# Editing a nanobody against a DUF1064 domain-containing protein

A loop tryptophan, flanked by a proline and a phenylalanine, was the most distinctive residue of this site on a DUF1064 domain-containing protein from metagenomes. All structures, and all judgments of whether an edit strengthened, weakened or maintained binding, were computed rather than measured.

Target sequence: MRWTEEQYETFRKGREKRRPAPVKKRDGMNKTEAAYGEHLEMLKKAGEIVDYRFEPLKLRLADKTYYNPDYLVIYPGHFEIHEVKGFWRDDARLKIKVAAEMFPWFLFRAIQRDGKGWRYEEF

Starting nanobody: QVQLQESGGGLVQAGGSLRLSCAASRSLSNVLVANWYRQPPGMQRELVATIRFLGSTKYADSVKGRFTISRDRARNTVYLQMNSLKPEDTGVYYCNALGQEPGSTMLDIYWGQGTQVTVSS

In silico complex, binder last:
């Protein structure tokens, strides 16, 4: 689906009115997550994404088992969960795979530093 | 606390129609996506239909052309129009939504309790 310019501007303006100060570094945010947040901020200012949120929600996968995504990225026509990884732990990849099956209305991606840029893996 | 409540389920003959409603007990400030799931007897819950903030929709292949998801923002209600119902559409239908309570900075996923749909042959 393609947004009309009017629909896109209405959504952008509504979001700007509700815009809290951009998330600064928070307790528990590592350097790579912070750098990715700055990258997302650049994409938002350029109009390539609508918005992003750091640690926006907790996804329940099973009894007492949760996945806390690093970023929600809002595109005009879909949503993505971006998980910033410097190093994979066994349970992290498993949780993302389970979440991708349970919540198919998100596209899940792992994000790794790749030189001066970023490398993406889809699930 | 926001609660979702489904209604409109029931017993219907094959070929018939039902319209399910999913109402929020309070307005959510930002509803990014709402979904309908179903759980057939003895099976896992499966995604049926999705409607996103700007109105784009997506459907499971098994219901395309027969089911239509829609939303009335003023009533805080999401609908599922189910036409040409088949016995395999039988199950408990659940809605959920990703959104925010007024005044919250956190998104959350809100689930309804489910409504039974039974399609007889």
């Amino acid at each position: 689906m393609r947004w009309t310019e009017e629909q896109y501007e209405t959504f952008r303006k509504g979001r700007e009115k509700r815009r809290p100060a951009p998330v600064k570094k928070r307790d528990g945010m590592n350097k790579t997550e912070a750098a990715y947040g700055e990258h997302l901020e650049m994409l938002k200012k350029a109009g390539e994404i609508v918005d992003y949120r750091f640690e926006p929600l907790k996804l329940r996968l099973a009894d007492k088992t949760y996945y806390n995504p690093d970023y929600l990225v809002i595109y005009p026509g879909h949503f993505e969960i971006h998980e910033v990884k410097g190093f994979w732990r066994d349970d992290a990849r498993l949780k993302i795979k389970v979440a991708a099956e349970m919540f198919p209305w998100f596209l899940f991606r792992a994000i790794q530093r790749d030189g001066k840029g970023w490398r993406y893996e889809e699930f | 606390q926001v609660q979702l409540q489904e209604s409109g389920g029931g017993l219907v003959q094959a070929g018939g129609s039902l319209r399910l409603s999913c109402a929020a007990s309070r307005s959510l400030s930002n509803v990014l996506v709402a979904n309908w799931y179903r759980q057939p007897p003895g099976m896992q819950r499966e995604l049926v239909a999705t409607i996103r903030f700007l109105g784009s929709t997506k459907y499971a292949d098994s219901v395309k052309g027969r089911f239509t998801i829609s939303r009335d923002r003023a009533r805080n209600t999401v609908y599922l129009q189910m036409n040409s119902l088949k016995p395999e559409d039988t199950g408990v239908y659940y809605c959920n939504a990703l959104g925010q309570e007024p005044g919250s900075t956190m998104l959350d996923i809100y689930w309804g309790q489910g409504t039974q749909v039974t399609v007889s042959s």

That tryptophan was target W105. In the starting model, binder V33, N35, L47, L98 and I109 surrounded it, and binder Y37 hydrogen-bonded to it.

## 1. F53Y/Q100L

F53Y/Q100L was predicted to bind worse than the starting design. Binder F53 in CDR2 had rested against target F11, while Q100 in CDR3 had no stable partner. The variant could not be placed reliably, leaving the effects of the added hydroxyl and the lost amide unexplained.

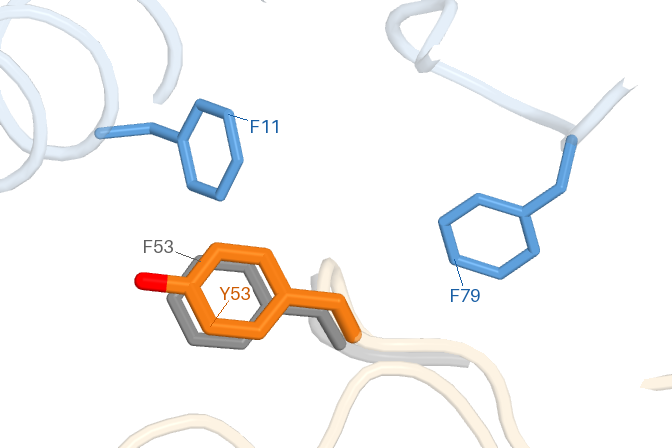
F53Y overlaid on the earlier pose, with the old side chain gray, the new one orange, and target F11 and F79 blue. Each close-up shows one of several predicted models, with close polar atoms joined by dashes; some don't hold up in repeat predictions, and the text doesn't count them.

## 2. F53V/L98Y

With F53V/L98Y, predicted affinity was lower. Valine removed the ring that had met target F11, and tyrosine replaced a CDR3 leucine lying against target W105 and F106. Tyrosine may have crowded those rings, although the new binding geometry was uncertain.

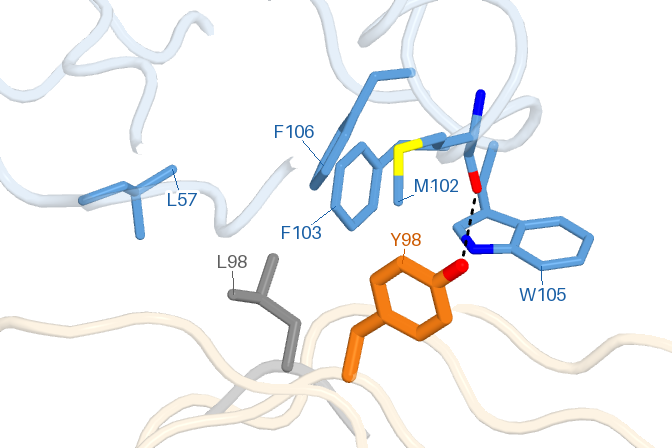
L98Y among target L57, F103, W105 and F106.

## 3. S56G/L98D

S56G/L98D was computed to be unfavorable. Binder S56 in CDR2 had only grazed target G77, whereas L98 had nestled against target W105 and F106. No dependable pose emerged, but burying a carboxylate beside aromatic rings would plausibly be costly.

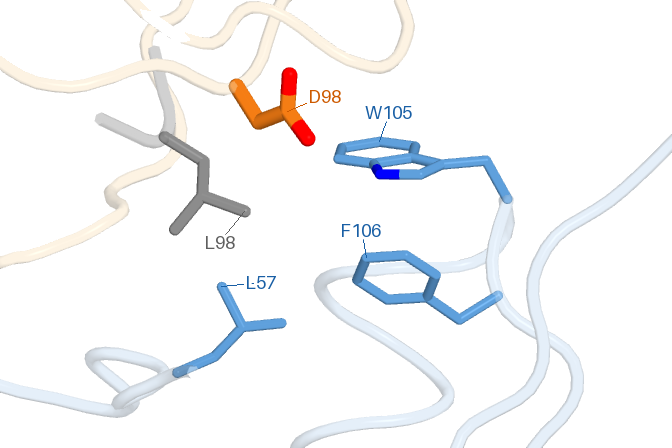
L98D beside target L57, W105 and F106.

## 4. L54I/Q100N

Predicted binding was weaker for L54I/Q100N. Binder L54 in CDR2 had leaned on target W3, and Q100 had made no lasting contact. Both edits were conservative, and with the variant's placement unresolved, the contacts did not explain the loss.

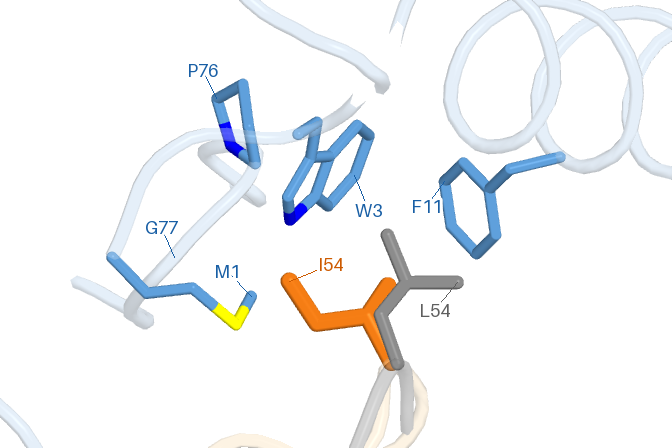
L54I superimposed on the earlier pose, near target W3, F11 and P76.

## 5. L54R/T105Y/I109L

The triple edit L54R/T105Y/I109L was predicted to be deleterious. Arginine put a charge where leucine had met target W3. In CDR3, T105 had brushed target R53, and I109 had fitted against target F103 and W105. Either hydrophobic contact could have suffered, but the model was too uncertain to tell.

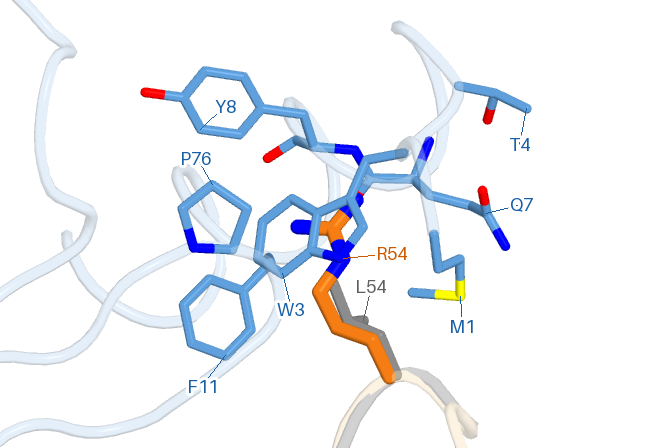
L54R laid over the earlier pose, with target W3, Q7, Y8 and F11.

## 6. L54F/N96H

L54F/N96H lowered predicted affinity. Aromatic rings replaced both the leucine touching target W3 and a CDR3 asparagine at the fringe of target W105. The extra bulk may have fitted poorly, though no trustworthy pose supported this.

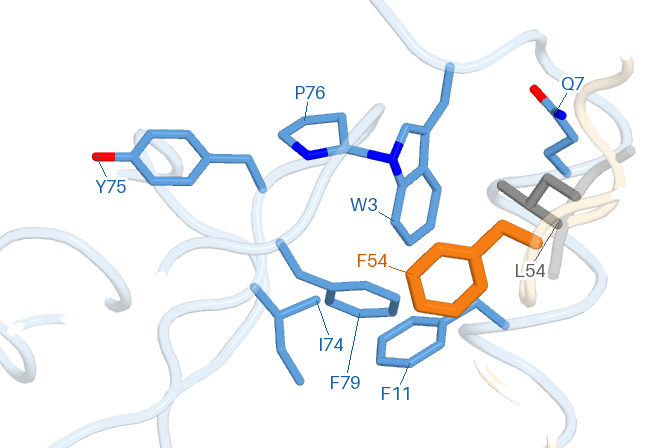
L54F with target W3, F11, I74 and P76.

## 7. N35Y/L54I

The N35Y/L54I variant was predicted to bind worse. Binder N35 in CDR1 had sat directly against target W105, and L54 against target W3. The new contacts were undetermined, but a tyrosine may have lacked room beside an already enclosed tryptophan.

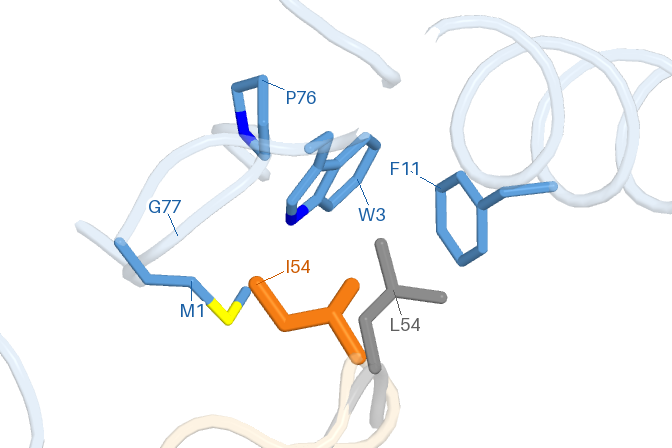
L54I mapped onto the earlier pose, alongside target W3, P76 and G77.

## 8. N30Y/N35L

For N30Y/N35L, both in CDR1, predicted binding was weaker. The edits removed the amide that had hydrogen-bonded to target R18 and the one adjoining target W105. Leucine might seem a natural partner for tryptophan, but this variant found no convincing placement, and neither edit could be singled out.

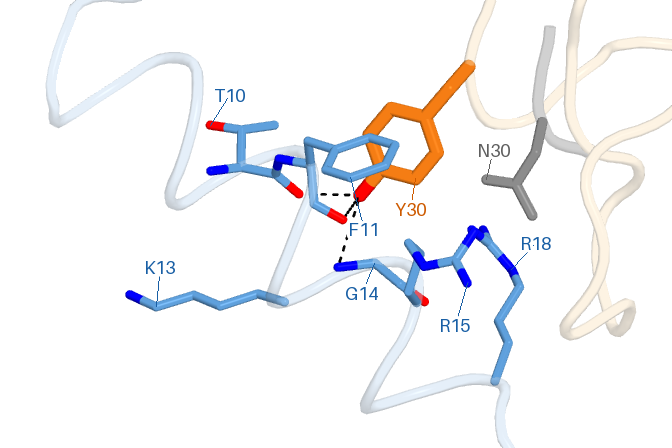
N30Y near target F11, G14, R15 and R18.

## 9. V33F/F53Q/S56A

Together, V33F/F53Q/S56A were computed to be unfavorable. Binder V33 in CDR1 had contacted target W105, F53 had met target F11, and S56 had skimmed target G77. Crowding at position 33 or polarity at 53 could have been responsible, but the complex was poorly defined.

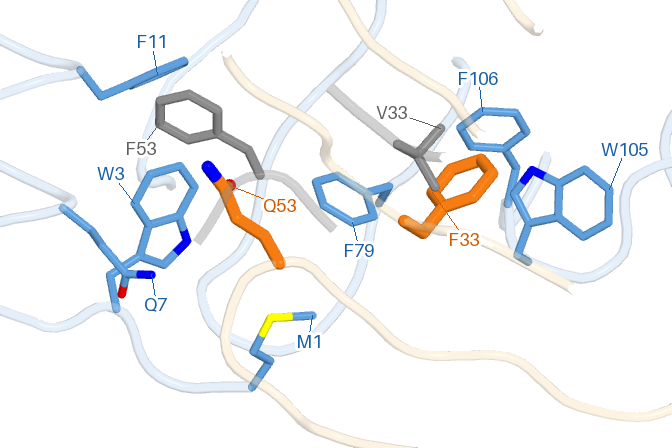
V33F and F53Q with target F11, F79, W105 and F106.

## 10. N35W/L54I

Predicted affinity was lower with N35W/L54I. A bulky indole replaced the small amide beside target W105, while the side chain facing target W3 changed its branching. The pose was unreliable, and the recurring L54I prevented blaming tryptophan alone.

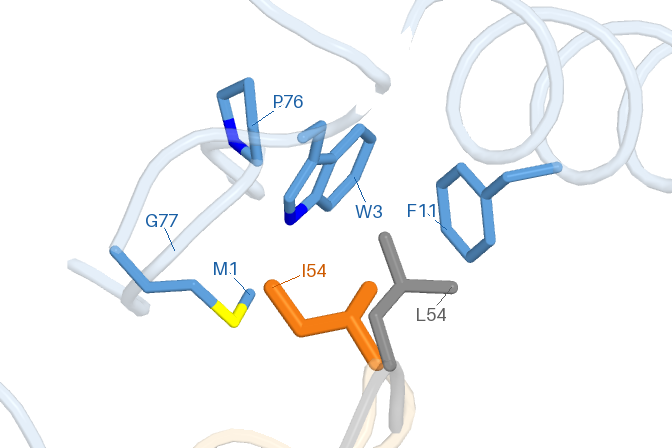
L54I set on the earlier pose, with target M1, W3 and F11.

## 11. N35F/L54W

N35F/L54W was predicted to be deleterious. The original residues had touched target W105 and W3, respectively. Offering each tryptophan an aromatic partner yielded no credible arrangement, perhaps because fit mattered more than added hydrophobic surface.

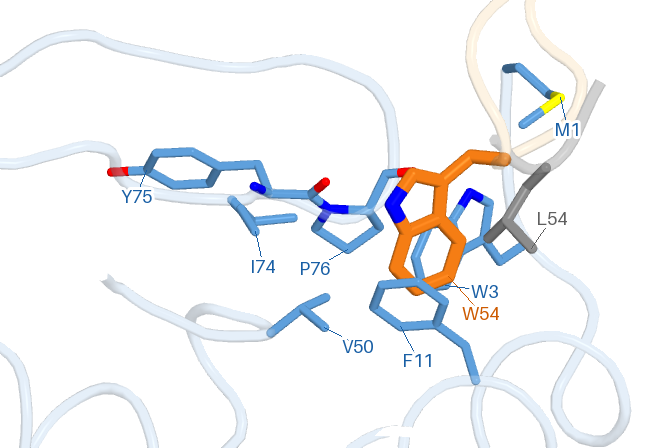
L54W overlaid on the earlier pose, among target W3, V50, I74 and P76.

## 12. N35Y/R52T/I109Y

N35Y/R52T/I109Y weakened predicted binding. Binder R52 in CDR2 had lain along target F79, N35 against target W105, and I109 against target F103 and W105. Two tyrosines may have overfilled the space around W105, or threonine fallen short of F79, but the new geometry remained unsettled.

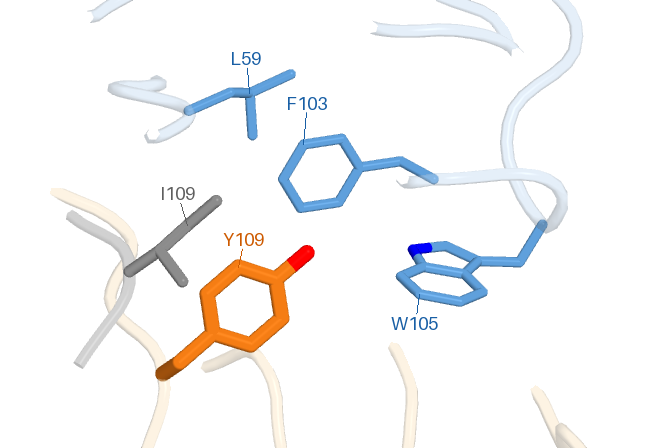
I109Y beside target L59, F103 and W105.

## 13. N30L/F53V

N30L/F53V was predicted to be roughly neutral, so the starting design remained the current lead. In a shifted pose, binder position 30 exchanged its hydrogen bond to target R18 for nonpolar contact with target W3. Binder V53 lost the packing against target F11 and only just reached target F79. The gains and losses may have cancelled.

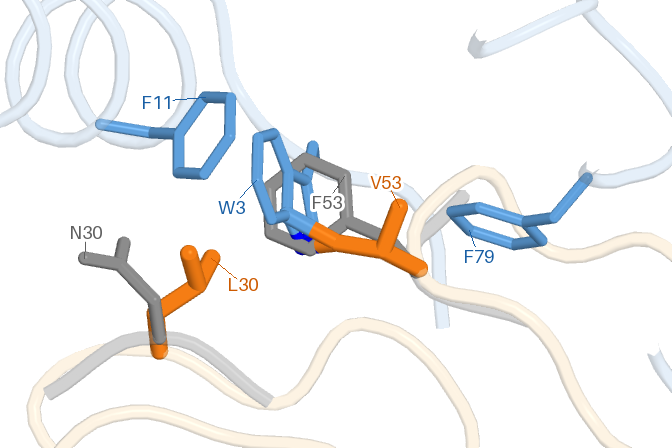
N30L and F53V with target W3, F11 and F79, the old binder superimposed on the new pose.

## 14. V33I/R52Y

V33I/R52Y was predicted to bind far better and became the current lead. Where valine had reached only target W105, binder I33 also engaged target F79 and F106. Binder Y52 kept arginine's contact with F79, added target H78, and hydrogen-bonded to the backbone of W105.

Isoleucine's extra carbon probably filled space among the aromatic rings, while tyrosine seemed to suit a spot offering both a nonpolar surface and a backbone partner. Neither edit was tested alone.

The nanobody also shifted. Its F53 gained target Y8, its L54 moved from target W3 to P76, and its S56 formed a hydrogen bond to the backbone of target G77.

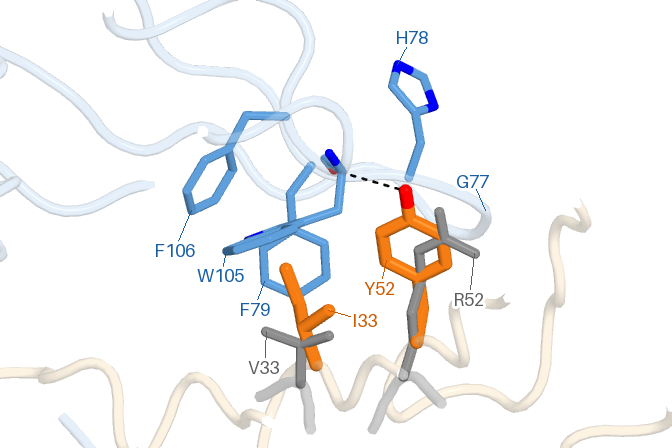
R52Y and V33I with target H78, F79, W105 and F106.

## 15. F53S/L54R/N96A

Added to the current lead, F53S/L54R/N96A made predicted binding much weaker. Binder F53 had been lodged among target W3, Y8, I74 and F79, but serine scarcely reached F79. As the pose moved, binder R54 met target V50 in place of P76, and A96 lost a faint contact with target W105. Emptying the hydrophobic space at position 53 was a plausible cause, though not an isolated one.

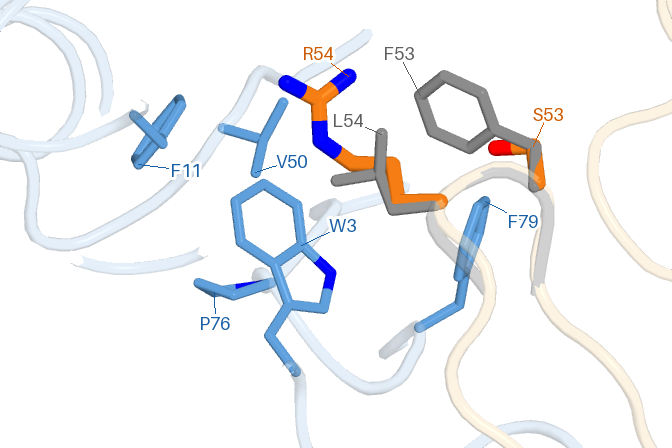
L54R and F53S with target W3, V50, P76 and F79, the old binder overlaid on the new pose.

## 16. I33P/F53W/L54I

I33P/F53W/L54I was computed to be strongly unfavorable. Binder I33 had bridged target F79, W105 and F106, F53 had occupied the neighboring hydrophobic patch, and L54 had touched target P76. Proline may have distorted CDR1, or tryptophan been too large, but no reliable structure distinguished these possibilities.

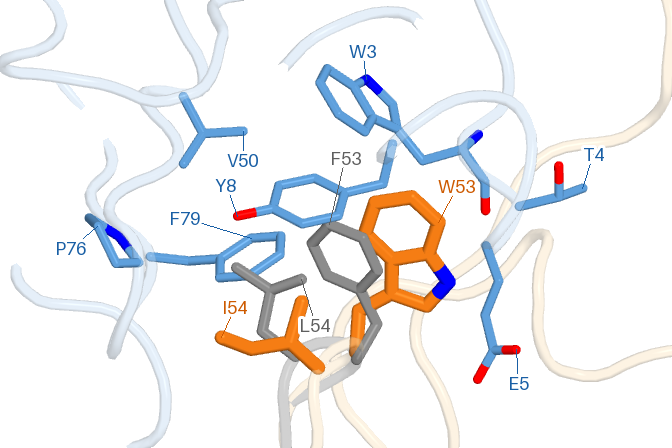
F53W and L54I placed on the earlier pose, near target W3, Y8, P76 and F79.

## 17. V31I/L32F/F53L

Predicted affinity was higher for V31I/L32F/F53L, which became the current lead. In CDR1, binder F32 retained leucine's contact with target F79 and extended to target R53 and I74. Binder L53 kept only F79 from phenylalanine's partners, and position 31 had no stable contact before or after.

In the shifted pose, binder Q100 hydrogen-bonded to target R53, and binder L107 settled against target P56. The new ring and these CDR3 contacts may have outweighed the packing lost at binder position 53, although the edits were not separated.

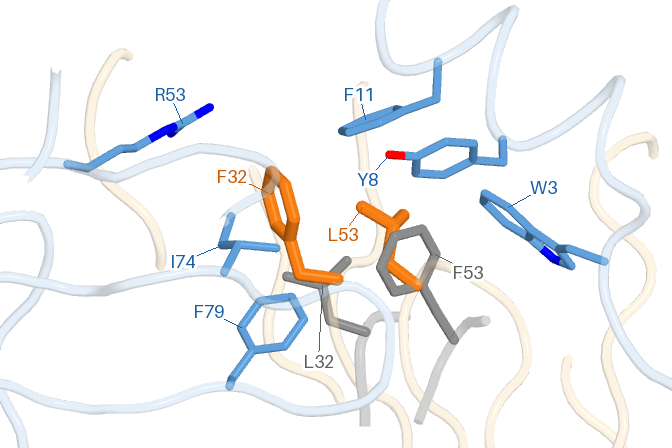
F53L and L32F with target W3, Y8, R53, I74 and F79.

## The final design

The best design overall carried V31I/L32F/V33I/R52Y/F53L. It was predicted to bind far better than the start, with a confidently modelled interface.

Final nanobody: QVQLQESGGGLVQAGGSLRLSCAASRSLSNIFIANWYRQPPGMQRELVATIYLLGSTKYADSVKGRFTISRDRARNTVYLQMNSLKPEDTGVYYCNALGQEPGSTMLDIYWGQGTQVTVSS

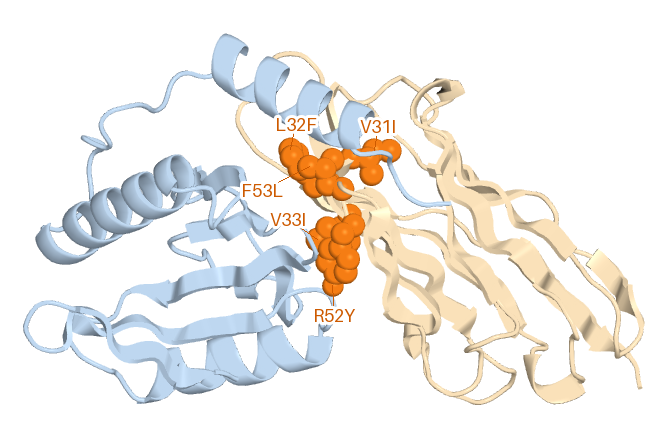
The whole final complex, with the target pale blue, the binder pale orange, and side chains differing from the start as orange spheres.

## What this target wanted from a binder

The predictions favored close hydrophobic coverage of target F79, W105 and F106. On the binder, that meant an aromatic ring at 32, a branched aliphatic residue at 33, and a tyrosine at 52 able both to pack and to hydrogen-bond to backbone. Leucines served at 53 and 54.

They also favored keeping binder N35, Y37, L47 and I109 around target W105, with L98 against target F106 and M106 against target P56 and L57. Hydrogen bonds from binder S56, Q100 and the L107 backbone, to target G77, R53 and P56 respectively, completed the interface.

Edits to avoid, on this evidence, included larger residues at binder 35, tyrosine or aspartate at 98, proline or phenylalanine at 33, and replacements of L54 or I109. Polar residues or tryptophan at binder 53 also appeared only in variants predicted to bind worse. Every variant combined edits, so these single-position preferences remained inferences.